The target is a bacterial Tc1-like transposase DDE domain-containing protein, possibly just one domain of it.

Target sequence: MGLDNVDVWFQDEARFGQQNTTTRLWAKRGSRPRAVKQQQFEYAYLFGSACPARGIGEALVVPWVNKDIMVEHLKQISAVTEKGRHAVVIMDGAGWHTDDIAEQFSNVSIIKLPPYSPELNPIEQVWSWLRQHYLANQSFTDYQDIVSKVCTAWNRFLERADRVTQKCTRDWIDLIS

Starting binder, a 65-residue minibinder: QEEEKEERLLKIIFKILKFIYEKFKGKSEEVLEAFASQSAKLLSKNPAFELEYEDGYLYLYEKKQ

In silico complex, binder last:
């Protein structure tokens, strides 16, 4: 690798699931019932990262997004980073305050991309791959089913290290080497 | 030895930051200023480097000793 003991990781979050439209009827005995339109949203969030040079990835599937979950995700990346190496994690700058969370890791640094940088972060193509190859034509029965199917899809993506490398390598990382 | 590793790391990080910055040059100044501020925080941990943001350009200076 041309970046002198640095592992470059690309990170993002994606949401998986479906809107459940449920009409519930609430009525007193003997009254004319009214339909109440009740929308239920069953979603899980995937925090996913890929290291194209190593052909590996790490992920968490969780019910919401927050800073503490990002810390847990960075622990995964820190733990798989070999001794003497440093992980530089490139992520889209959603509403996360990341300027201090990497400080607790001696082997992790974060770079937040400016908004609208899809060509710099390949992880969107990983999301597309998951949706097209394993999640297409799926309906989800509940939250646990979403988690199970998303985890399975992610693990299927990782089965081949060459697939991770091919999908996540970006020429611009090589050019700055 | 530890100091040399940190310096090499920060040089790599600077190359990445510079490439990203150049991709957004000529776009929103607010976006570029926010990115430059992040870059300055990330690089300011090593006293061998000095950063200056001026007129839409991010300048890295290596301090000579």

The target's site combines strand residues (including V6, H86, V88 and I111 to L113), loop residues (including L3, P114, S117, D171 and W172) and helical residues (including E119, L120, L175 and I176). Every structure and binding effect described here is predicted by computation, not measured. Each round mutates the parent sequence, the best binder so far.

What happens with I12->M and F19->V, both in the binder's first helix? The starting design has no reliable placement on the target, so neither old residue has known contacts. Predicted affinity falls. The variant cannot be placed either, which leaves the cause open.

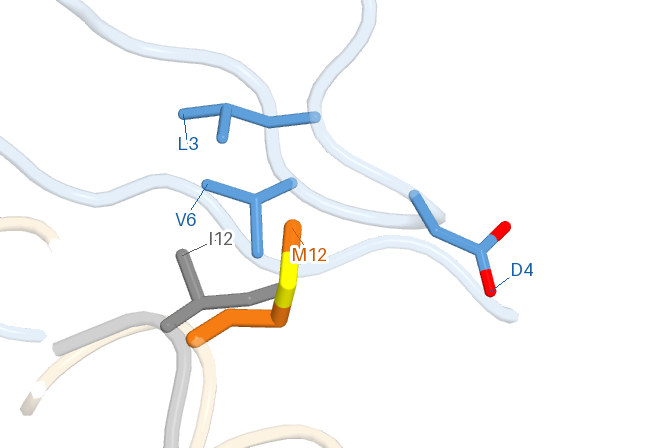
I12->M near target L3, D4 and V6, with the old side chain gray, the new one orange and target residues blue. The close-ups each come from a single predicted structure, whose polar contacts are dashed; the text follows the consensus of the predictions, so the two can differ.

How do V31->F and L42->F fare in the second helix, where the old residues also lack assignable partners? The modelled interaction gets weaker. Both add aromatic bulk, but without a dependable pose neither can be blamed.

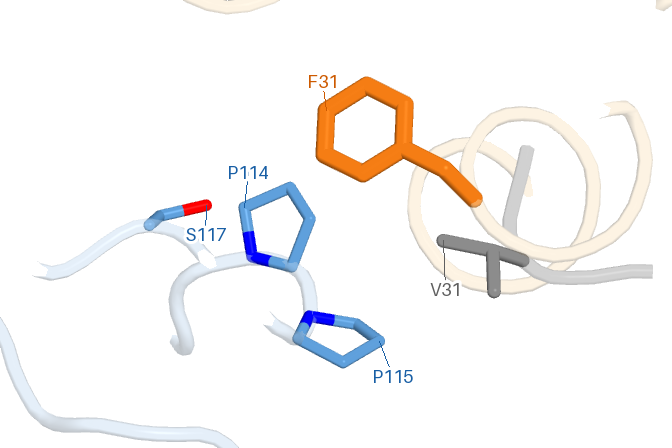
V31->F with target P114, P115 and S117.

What about I13->L and F19->L, at two first-helix positions with no established contacts? Predicted affinity falls, and the complex remains too uncertain to show why.

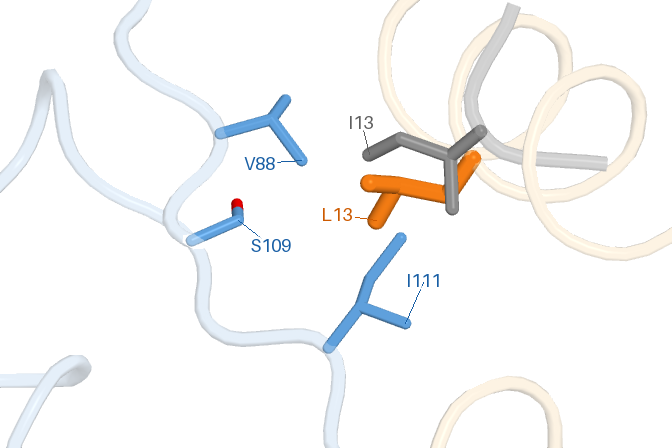
I13->L with target V88, S109 and I111.

Do L17->I and K23->R, again first-helix residues without known partners, make a difference? Predicted affinity holds about level, and the parent sequence stays. Contacts do emerge: I17 grazes target I111, while R23 lies against target E119 and L120, forming a salt bridge with the glutamate.

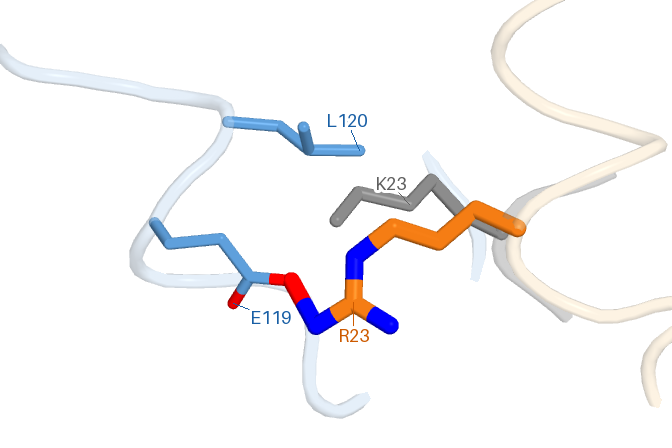
K23->R with target E119 and L120.

What if K23->R comes with E3->R and F24->M, all in the first helix of the still unplaced binder? The modelled interaction gets stronger, and all three are carried forward. R23 rests on target L120 and M24 on target P114, while binder R3 has no steady partner. Flexible methionine may fit the proline ring well, though its contribution is not isolated.

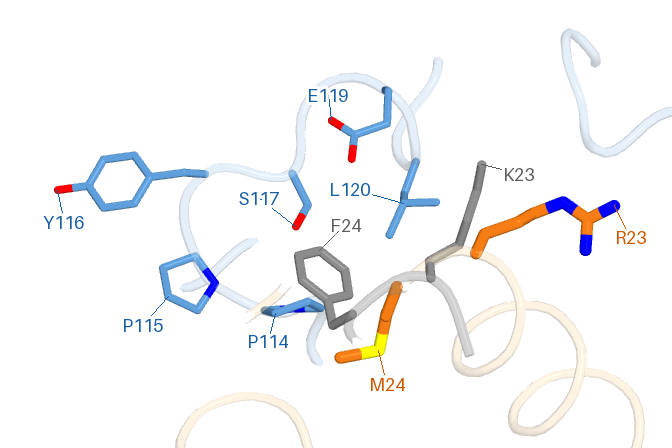
F24->M and K23->R with target P114 to S117, E119 and L120.

First-helix L9 now sits against target H86. What does L9->M do? Predicted affinity falls sharply, and the binder loses its defined placement. Since this is the only mutation, leucine's branched shape probably matters here beyond simply being nonpolar.

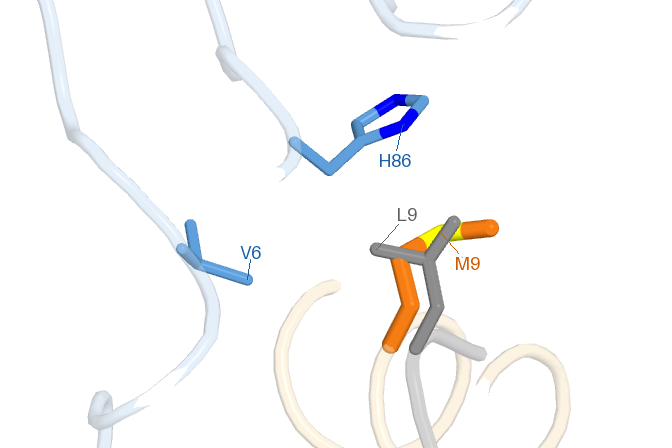
L9->M with target V6 and H86.

How does L17->Y fare, given that this first-helix leucine leans on target I111? The modelled interaction gets weaker, and no trustworthy pose remains. An aromatic ring may be too bulky beside that strand.

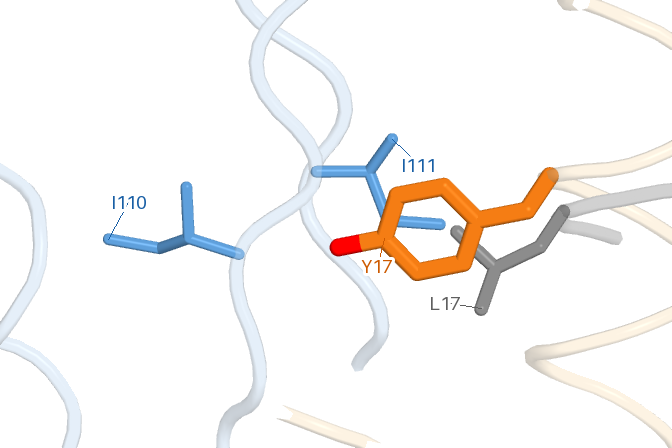
L17->Y with target I110 and I111.

What follows from I13->V and K27->G? I13 brushes target V88 and S109. K27, in a binder loop, hydrogen-bonds to target S117 and the Y116 backbone and forms a salt bridge with E119. Predicted affinity falls and the placement becomes uncertain. Glycine gives up the side chain and valine shortens one, so either could be responsible.

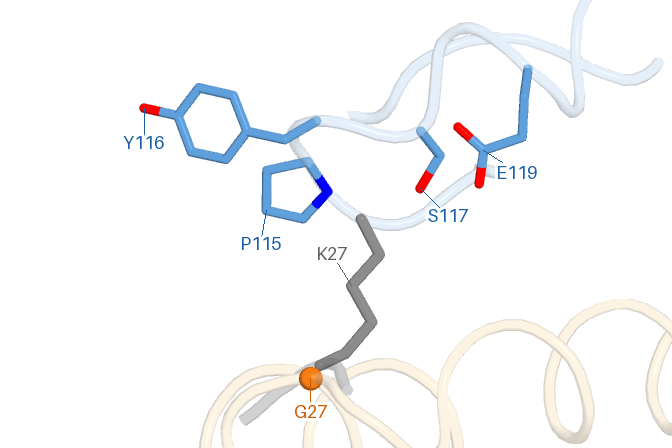
K27->G with target P115, Y116, S117 and E119.

And K27->Y with Q38->Y? K27 has those same polar contacts, while second-helix Q38 lies against target K112 and hydrogen-bonds to its backbone. Predicted affinity rises, and both tyrosines enter the parent sequence. Y27 meets target P114 and hydrogen-bonds to E119, and Y38 keeps both kinds of contact with K112. Tyrosine may suit these spots by offering a broad surface along with a hydroxyl, but the credit cannot be divided.

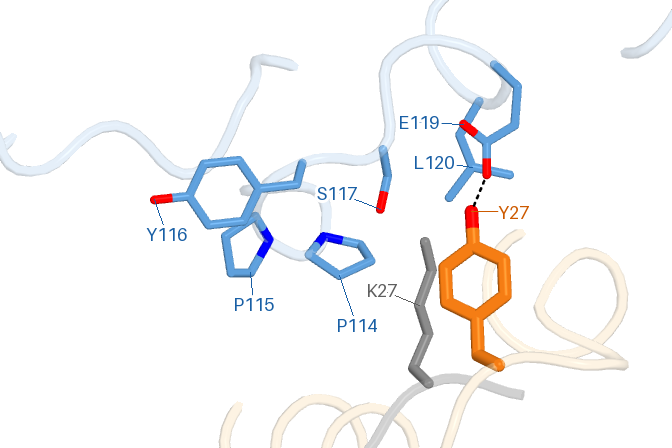
K27->Y with target P114 to S117, E119 and L120.

What comes of I12->T and F19->K, when I12 touches target L3, D4 and V6, and F19 covers target W172 and L175? The modelled interaction gets weaker. T12 loses D4 and K19 loses L175, although binder I16, R23 and V31 pick up target I173, W172 and P115, respectively. Polar side chains probably suit these largely nonpolar patches less well.

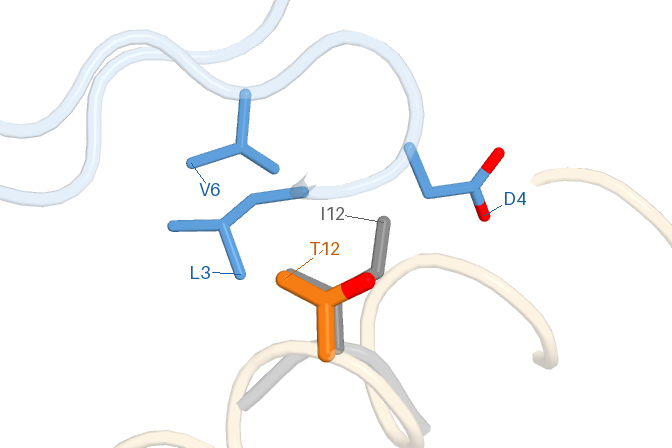
I12->T with target L3, D4 and V6.

Does R8->E matter, when this first-helix arginine has no steady partner? The modelled interaction gets stronger, so E8 is kept. It lightly touches target M1 and L3. Binder I16 and F19 gain target I176 and R23 forms a salt bridge with target D171, while I16 leaves target L3 and I20 leaves W172. The charge reversal may help the helix settle into a better position.

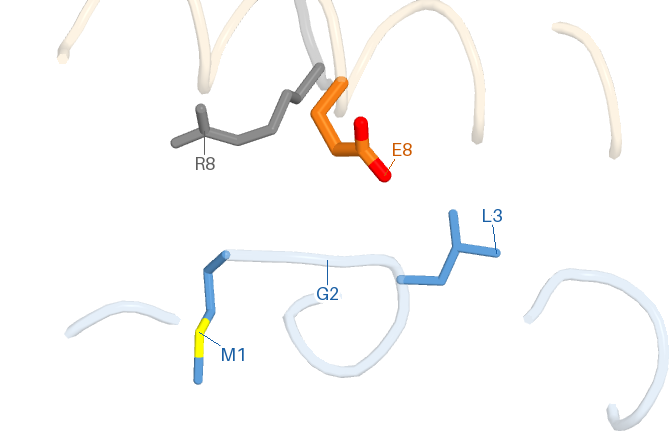
R8->E with target M1, G2 and L3.

What is the effect of E8->L, L9->F and V31->I? E8 skims target M1 and L3, L9 rests on target H86, and V31 on target P114. Predicted affinity falls steeply. L8 has no steady contact, I31 only grazes P114, and F9 spreads over target V6, H86 and V88. Despite gains elsewhere, binder I16 and F19 lose target I176, and R23 loses W172. The larger F9 may displace the helix, consistent with position 9's earlier sensitivity, but it is not tested alone.

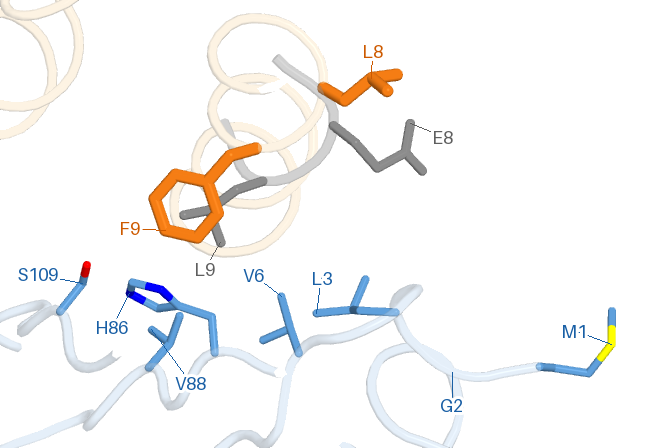
L9->F and E8->L with target M1 to L3, V6, H86, V88 and S109.

How about I12->M with I13->L, where I12 contacts target L3 and V6, and I13 contacts target I111? The modelled interaction gets much weaker. Those contacts survive, L13 adds target V88, and binder I20 regains W172. However, binder F19, R23 and Y27 lose target I176, W172 and L120, respectively. Reshaping these side chains may disturb the fit farther along the helix.

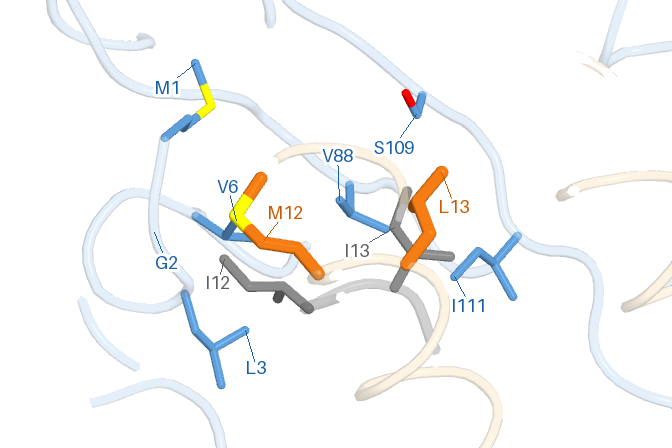
I12->M and I13->L with target M1 to L3, V6, V88, S109 and I111.

What does V31->T do to a residue resting on target P114? Predicted affinity is essentially unchanged, and valine stays. Threonine keeps the contact, probably because it has nearly the same size and branching.

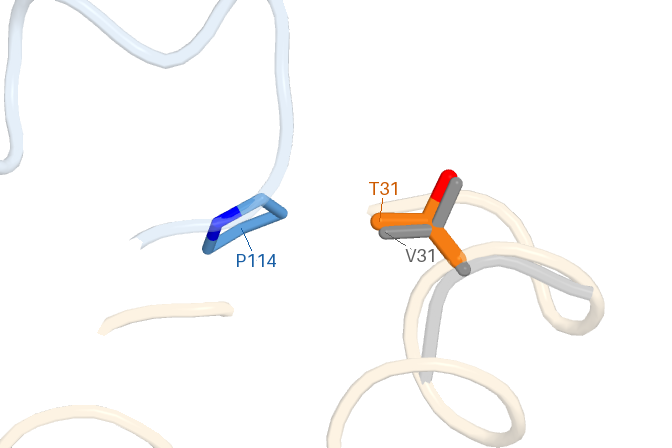
V31->T with target P114.

What about F19->K alone, with F19 now spanning target W172, L175 and I176? Predicted affinity falls. Lysine keeps the first two but misses I176. Binder I16 trades target W172 and I176 for I173, and R23 loses its salt bridge to target D171, though I20 and R23 gain other contacts. A slender side chain seems unable to replace the ring on this hydrophobic patch.

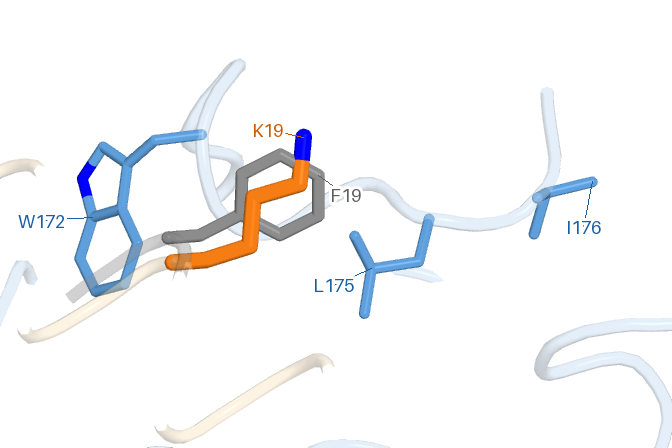
F19->K with target W172, L175 and I176.

Does Y57->E have any effect, in the binder's second strand, where tyrosine makes no steady target contact? Predicted affinity rises, and the mutation joins the parent sequence. E57 has no steady partner either, so contacts do not explain the gain.

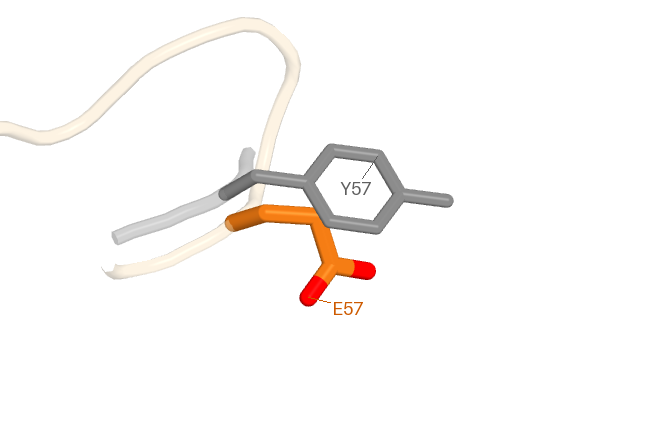
Y57->E, with no target residue close enough to draw.

What results from L17->F, F19->M and Y27->W? L17 touches target I111, F19 covers target W172, L175 and I176, and Y27 lies along target S117, E119 and L120, hydrogen-bonding to E119. The modelled interaction gets far weaker. F17 keeps I111, but M19 shifts to target W172, I173 and D174, and W27 touches only target P114. Binder I16 also changes partners, and V31 loses P114. Bulk at 17, the missing ring at 19 and the lost hydrogen bond at 27 could each contribute.

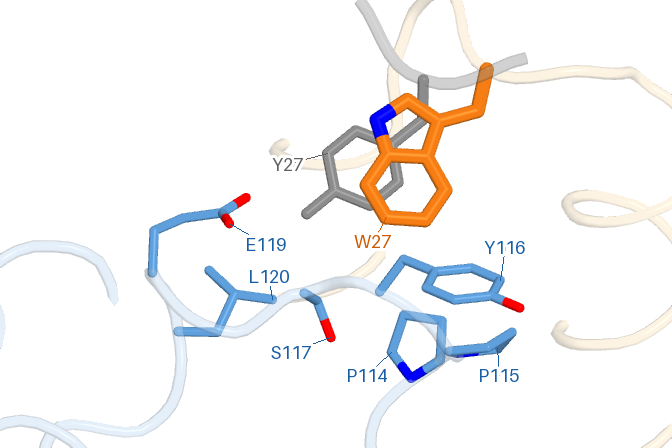
Y27->W with target P114 to S117, E119 and L120.

The best design overall carries E3->R, R8->E, K23->R, F24->M, K27->Y, Q38->Y and Y57->E. Its predicted affinity is far above the starting binder's, and its interface is modelled with confidence.

Final sequence: QEREKEEELLKIIFKILKFIYERMKGYSEEVLEAFASYSAKLLSKNPAFELEYEDGELYLYEKKQ

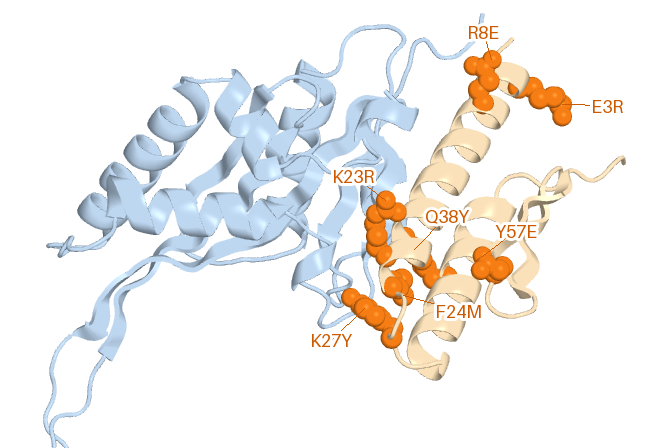
The final complex, with the target pale blue, the binder pale orange and side chains that differ from the start as orange spheres.

The predictions favor a binder whose first helix presents a closely fitted hydrophobic face. Branched aliphatic residues supply much of it: L9 on target L3 and H86, I12 on V6, I16 on V88, I111, W172 and I176, L17 on I111, and I20 on L113. Aromatic F19 covers target W172, L175 and I176. Binder M24, V31 and F35 gather around target P114, with threonine also tolerated at 31.

Polar contacts in the favored model border this face. Binder E8 hydrogen-bonds to the target L3 backbone, R23 pairs with target D171, and Y27 and Y38 combine packing with hydrogen bonds to target E119 and the K112 backbone. Glutamate is also preferred to tyrosine at binder position 57, away from the interface.

The predictions argue against methionine at 9, tyrosine at 17 and lysine at 19, each unfavorable alone. Every variant replacing I12 or I13 also fares worse, though only in combinations. Extra bulk or hydrophobicity is no dependable gain here, since an added local contact can come with losses farther along the interface.